Minibinder mutations at a helical surface of a bacterial DUF2780 domain-containing protein

The surface that the binder covered on this bacterial DUF2780 domain-containing protein was mostly helical. Leucines, methionines and alanines formed a nonpolar stretch, accompanied by a proline and by polar residues such as lysine, serine and glutamine. The binder was a 64-residue minibinder that lay against this surface mainly through its third helix. All structures and outcomes here came from computed models of the complex and assessments of their interfaces, and none was measured.

Target sequence: MELIQMLTSQLGVSEEQAKGGSGLLFKLAKDKLDDGEFGQLAGAIPQIESLIDAAPETGGGMAGALGGLASSLGGDAGKLGTMATLASGFQSLKLNPAMASKFAPVIMSFVQSQGGEGLQELLKKAMK

Starting binder sequence: DQQFEKKLRAATRAYIEKHGFLTWDQPEVMRIVREVADEYGMDEKLTYLMFQAFFLLFEFEANS

Co-folded model of the target and the binder:
Amino acid sequence: MELIQMLTSQLGVSEEQAKGGSGLLFKLAKDKLDDGEFGQLAGAIPQIESLIDAAPETGGGMAGALGGLASSLGGDAGKLGTMATLASGFQSLKLNPAMASKFAPVIMSFVQSQGGEGLQELLKKAMK
Amino acid sequence: DQQFEKKLRAATRAYIEKHGFLTWDQPEVMRIVREVADEYGMDEKLTYLMFQAFFLLFEFEANS
Repeated sequence: MELIQMLTSQLGVSEEQAKGGSGLLFKLAKDKLDDGEFGQLAGAIPQIESLIDAAPETGGGMAGALGGLASSLGGDAGKLGTMATLASGFQSLKLNPAMASKFAPVIMSFVQSQGGEGLQELLKKAMK
Repeated sequence: DQQFEKKLRAATRAYIEKHGFLTWDQPEVMRIVREVADEYGMDEKLTYLMFQAFFLLFEFEANS
């Protein structure tokens, strides 16, 4: 798959890390986007469900607890919870949490090449 | 309540200003996390996760 080769070559990660990391981002997109929006993304990336299945376990209890706590503290629970999920997932892939910010541009570039700026904007929406 | 969140957010921002987004100095991160967690009586693992969350939040904002 072209995306996995882009991630491994540009970021120096393993195939397992590339699949898991991209899967985390696409899983978040699936959770944030409505069925029609995600359907557009899935149409451009035929193996998207396989990548989502490759996503590491994020310890949903801890990330969900953080999201609930952030909400009671008056923070932006959605954004903080999303970042915590990414950090937890990248750590389980043995990646520095900062690598999540490098995955996103590569994935957006790939998505743009497959379905244009509209799909890129959907992915940006899911990461806000 | 909200003082814990504010303190940790500020500590995370100060860390980024000193070290940069792509530098992850684990001993320094753990020192900051431990200090803030102890100050507010918070769980160290939860505080570490929140630090990481703020770190990524700032990094994505800088890259958008």

In the starting model, binder L46, L49 and M50 gathered around target L66. Farther along helix 3, A53 sat against target L80, M83 and A84, while L56 and F60 both met target M83 and L86. Each design was made from, and compared with, the running best, which at first was this starting binder.

The first design combined L46→E and Y48→N in helix 3 and was about as good a predicted binder as the start. L46 had rested on target L66, whereas the glutamate lay against M62, and position 48 gave up a faint contact with target Q91. The binder shifted, losing some contacts while bringing its F4 onto target M62 and A65 and its L8 onto L66. These new nonpolar contacts may have offset the losses. Neither mutation was kept.

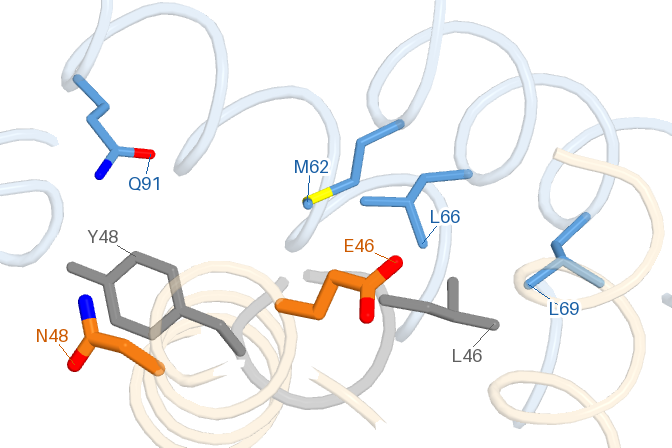
Binder L46→E and Y48→N near target M62, L66, L69 and Q91, with old side chains in gray, new ones in orange and target residues in blue. Dashes in these pictures mark polar contacts in a single prediction; a bond that most other predictions lack is treated as absent in the text.

L56→G together with F60→H gave a far poorer predicted binder. Besides covering target M83 and L86, L56 had reached A87 and A100, and F60 had reached S101 and A104. The variant could not be placed reliably on the target. Removing one hydrophobic side chain and making its neighbor more polar probably left this patch poorly covered, although the two effects could not be separated. The start remained the running best.

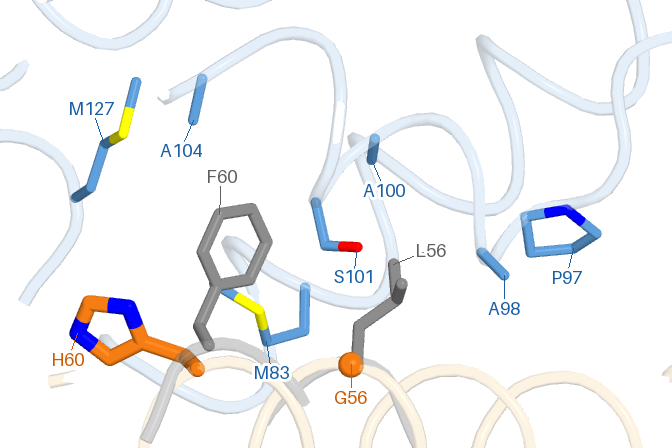
L56→G and F60→H laid onto the earlier design's pose, with target residues including M83, P97, A100, S101 and A104.

E5→V, in helix 1, was favored by the calculation. The glutamate had only grazed target L73, but valine settled against both L69 and L73. Binder F54 also reached target L73, while F60 lost touch with target A104. A small hydrocarbon side chain probably suited these leucines better than a carboxylate, which is costly to take out of water. This design became the running best.

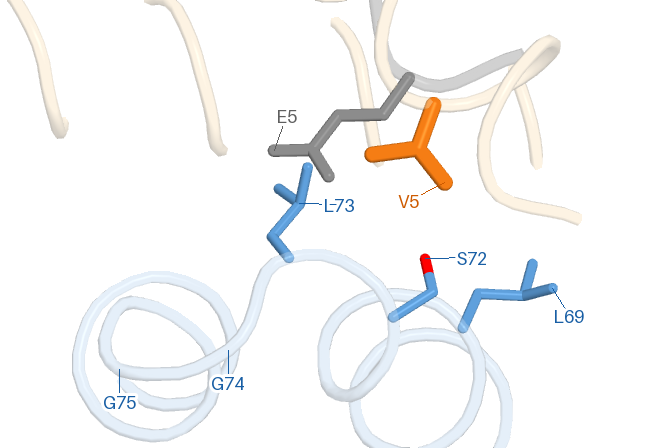
E5→V beside target L69, S72 and L73.

Q26→E, in helix 2, was predicted to leave the stability of the complex about unchanged. Neither side chain had a lasting contact with the target, so the added negative charge had no evident partner there. Q26 was retained.

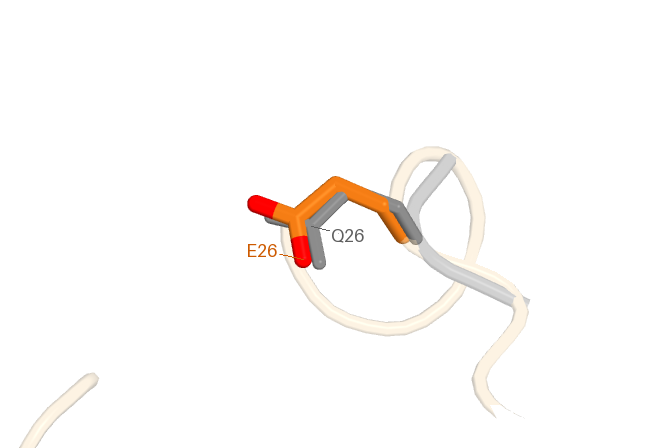
Q26→E, with no target residue near enough to be drawn.

L22→N and L56→K together were predicted to destabilize the complex severely. L22, in a binder loop, had leaned on target S101 and K102, and L56 had nestled among target M83, L86, A87 and P97. No dependable binding arrangement emerged for the variant. Burying a charged lysine among those nonpolar groups was a likely cause, though the loop mutation may have contributed. Both were discarded.

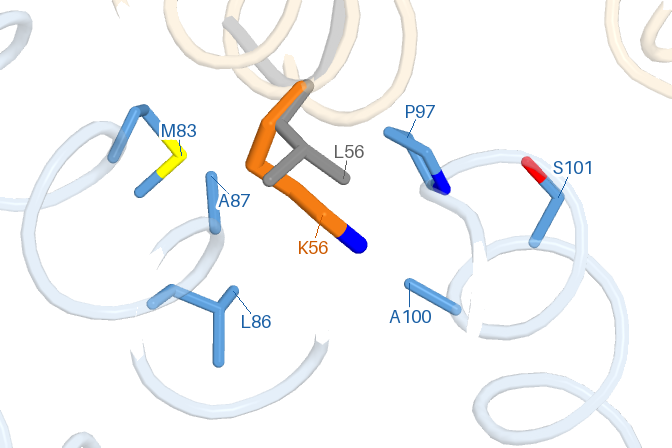
L56→K superimposed on the earlier design's pose, among target M83, L86, A87, P97, A100 and S101.

L57→V, in helix 3, was neither favored nor disfavored by the calculation. Leucine had touched target K79 and M83, and valine kept those contacts and added L80. The shorter hydrophobic side chain apparently did much the same job, and the running best stayed as it was.

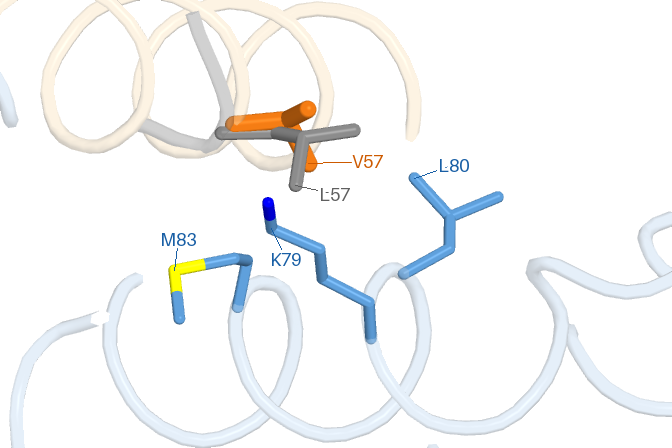
L57→V next to target K79, L80 and M83.

L56→Q on its own made a far poorer predicted binder and was dropped. Glutamine still met target M83 and A87 but no longer L86 or P97. The disturbance spread: binder A53 lost target L80, and binder F60 left M83 and L86 and met K128. Since glutamine is not very different from leucine in size, its polar amide was the likely problem. This design showed that a change at position 56 alone could cause a large predicted loss.

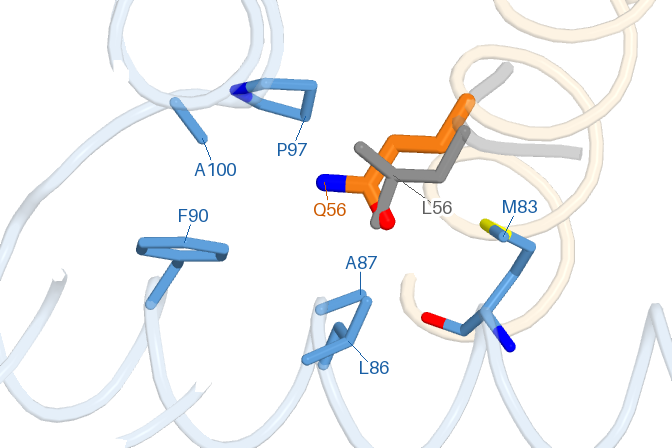
L56→Q with target M83, L86, A87, F90, P97 and A100.

F21→A, in the loop after helix 1, yielded a comparable predicted binder. F21 had formed a hydrogen bond to target S101 through its backbone, whereas alanine only brushed A98 and S101. Neither the ring nor that bond seemed to matter much, and the mutation was not carried forward.

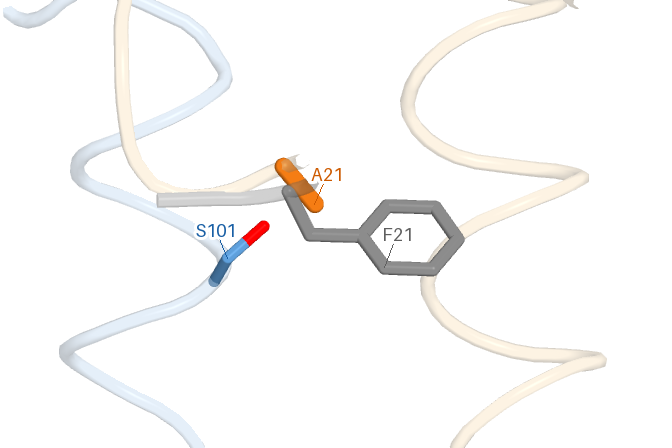
F21→A near target S101.

D1→S at the binder's N terminus, paired with L57→M, was predicted to stabilize the complex. Position 1 stayed peripheral, with aspartate skimming target L69 and S72 and serine only L69. Methionine kept the contact with target K79 but not M83. Elsewhere, binder E61 formed a salt bridge with target K79, and binder L46 lost target L69. The flexible methionine may have eased the fit around K79, but neither mutation was tested alone, so neither could take the credit. Both entered the running best, alongside V5.

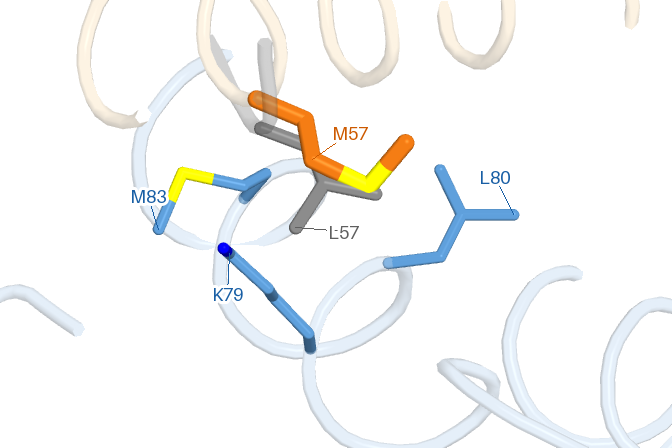
L57→M alongside target K79, L80 and M83.

E61→I, near the end of helix 3, made little difference to the predicted stability and was not kept. Isoleucine had no persistent target contact, so the salt bridge to K79 disappeared, and binder L49 also lost target L66. However, E61 had been close to the like charge of target D76, and relief of that repulsion may have balanced the lost attraction. The result cast doubt on the salt bridge as the explanation for the preceding gain.

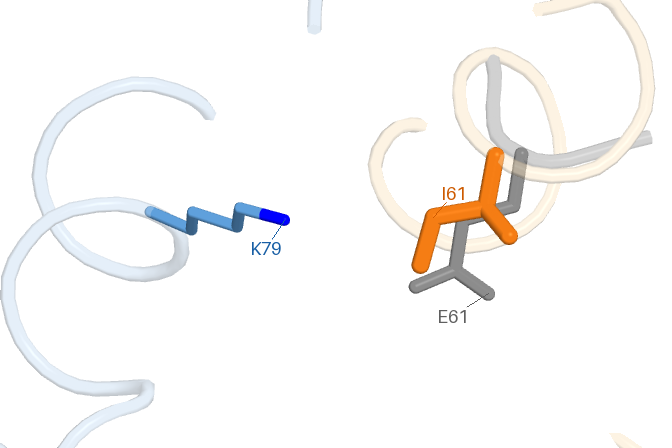
E61→I and target K79.

With S64→Q at the C terminus, the design was a similar predicted binder to the running best. Serine and glutamine both lay against target K128, and the longer side chain found no additional partner. S64 stayed.

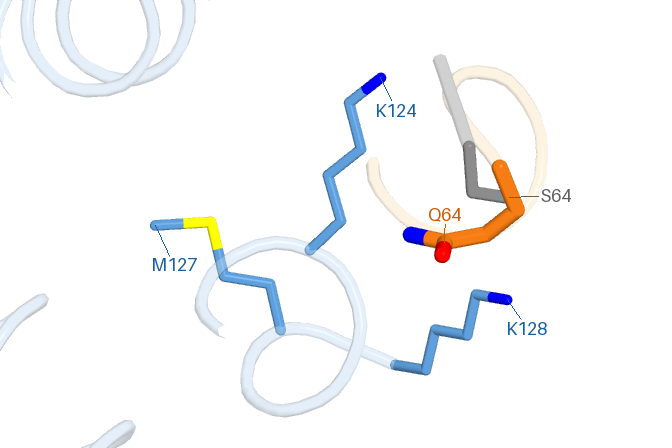
S64→Q near target K124, M127 and K128.

L46→A with S64→N drew no clear preference from the calculation. L46 had covered target M62 and L66, which alanine scarcely reached, while asparagine preserved the contact with target K128. Binder L49 picked up target A87 and binder M50 picked up L69, so neighbors may have compensated for the smaller side chain. The running best was unchanged.

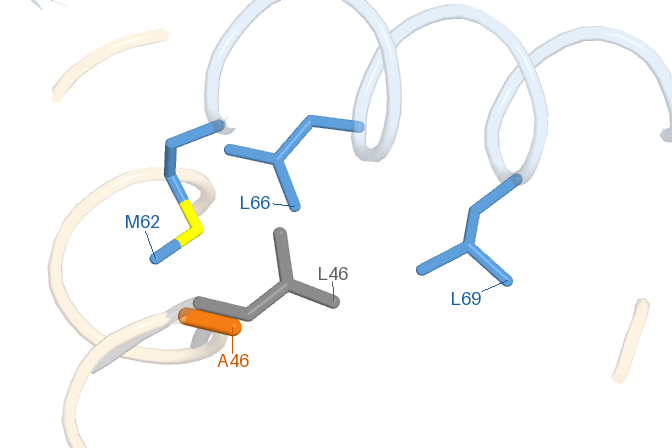
L46→A facing target M62, L66 and L69.

E59→F, in helix 3, produced a better predicted binder. Glutamate had rested against target S101, and the phenyl ring held that contact while extending to A104. The ring probably buried more nonpolar surface on this target helix, and it also removed a charge from the interface. F59 joined the running best.

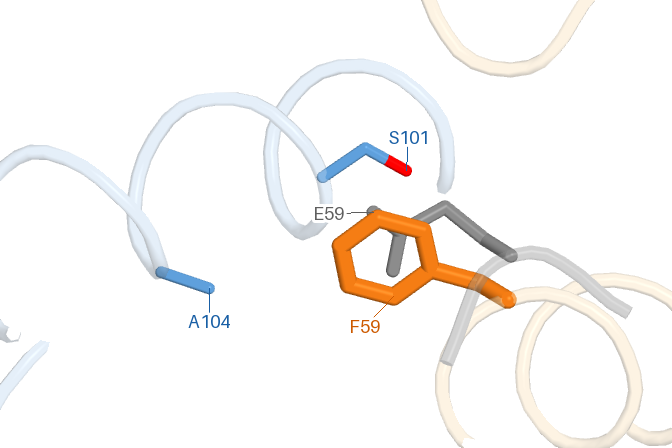
E59→F beside target S101 and A104.

L22→V was predicted neither to stabilize nor to destabilize the complex appreciably. Valine met target K102 just as leucine had, suggesting that this loop contact did not need the longer side chain. The mutation was not adopted.

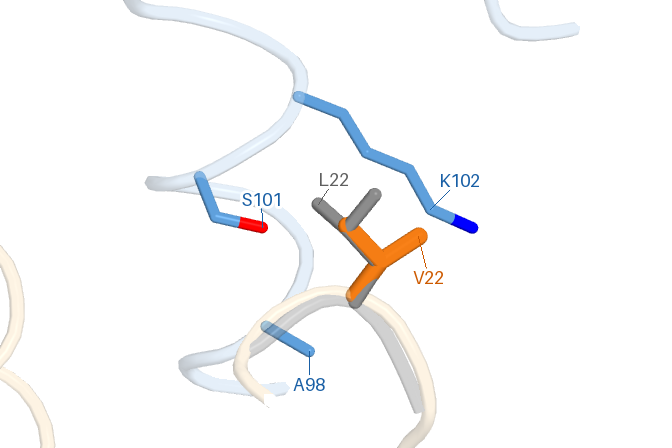
L22→V with target A98, S101 and K102.

M50→V, in helix 3, gave a roughly equal predicted binder. Position 50 exchanged target L66 for L80, and binder M57 gained a contact with target M83. Trading one leucine partner for another appeared to be an even exchange, and M50 was retained.

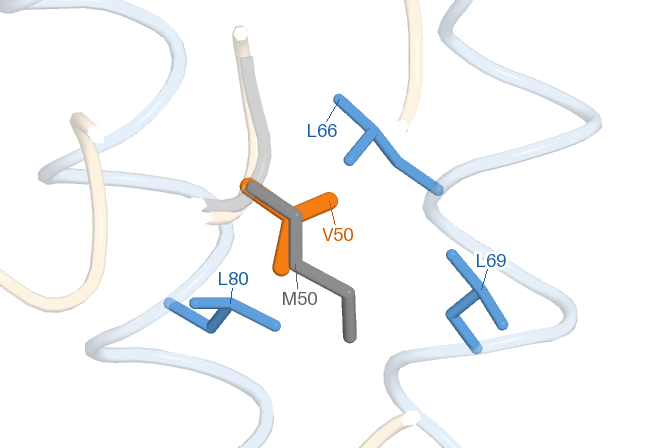
M50→V among target L66, L69 and L80.

L22→Q was essentially neutral in the calculation and was also left behind. Glutamine, like leucine and valine, lay against target K102. Lysine offers both a hydrocarbon stem and a charged tip, which may explain why polar and nonpolar neighbors were tolerated. This tolerance also pointed toward L56→K as the main problem in its earlier pairing with L22→N.

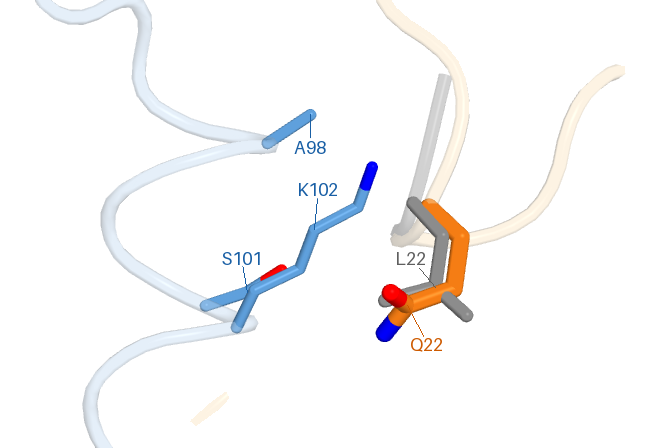
L22→Q near target A98, S101 and K102.

L56→T combined with F59→N was strongly disfavored by the calculation. Threonine touched only target M83, giving up L86, A87 and P97. Asparagine formed a hydrogen bond with target S101 but did not reach A104, and binder L22 and S64 lost their lysine contacts. Gains elsewhere, including a hydrogen bond from binder Y48 to target Q91, did not make up for this. Lost hydrophobic packing was the probable cause, though each mutation's share was unknown, and neither was kept.

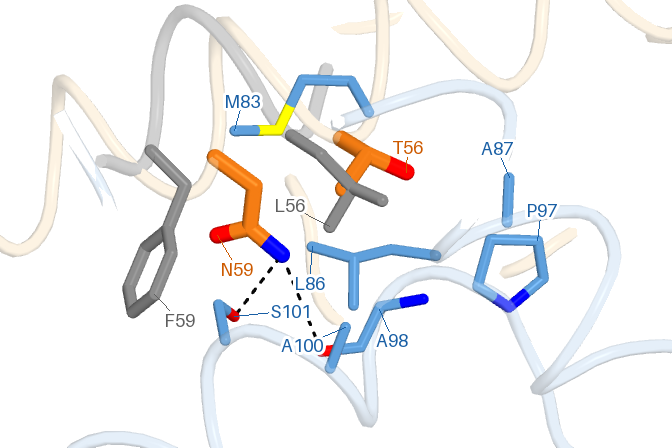
L56→T and F59→N with target residues including M83, L86, A87, P97 and S101.

F55→Q and F60→L, both in helix 3, made a much poorer predicted binder. F55 had lain over target P97 and A98, and F60 against target M83, L86 and M127. The variant's placement was too uncertain for new contacts to be read. Losing both aromatic rings plausibly removed too much nonpolar surface, even though leucine was still hydrophobic, but either mutation could have dominated. The pair was rejected.

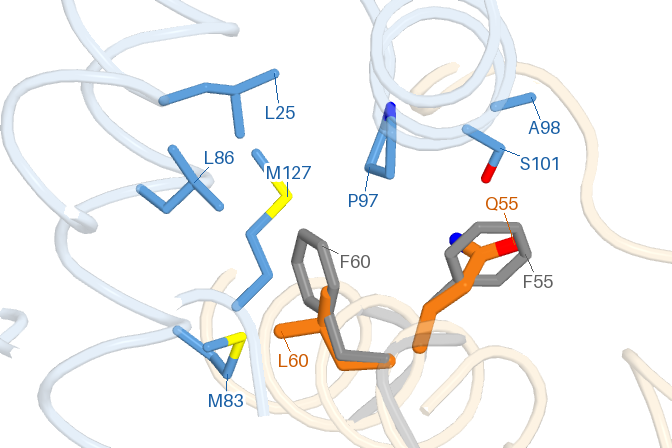
F55→Q and F60→L overlaid on the earlier design's pose, with target residues including M83, L86, P97, A98 and M127.

The best design overall carried D1→S, E5→V, L57→M and E59→F. It was a far better predicted binder than the start, and its interface was modelled with confidence.

Final binder sequence: SQQFVKKLRAATRAYIEKHGFLTWDQPEVMRIVREVADEYGMDEKLTYLMFQAFFLMFFFEANS

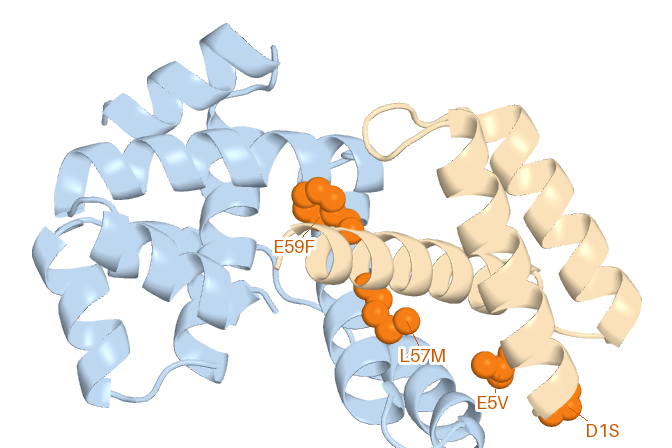
The whole final complex, with the target in pale blue, the binder in pale orange and side chains that differ from the start as orange spheres.

The predictions favored a binder that laid a hydrophobic helix face over target M83, L86, A87 and P97. Leucine at binder position 56 had the clearest support, since every design that replaced it fared far worse. The flanking aromatics F55 and F60 appeared worth keeping, although they were changed only in paired mutations. Binder Q52, A53 and F54 also lined this face but were never varied. The gains traceable to single mutations came from replacing glutamates with nonpolar side chains: valine at position 5 against target L73, and phenylalanine at 59 against target S101 and A104. Methionine at 57, beside target K79, was favored in company with serine at 1.

Binder positions 21, 22, 26, 46, 48, 50, 61 and 64 tolerated the substitutions tried without benefiting from them. The changes to avoid, according to the predictions, were glycine or a polar or charged side chain at position 56, and combinations that stripped the aromatic rings around it.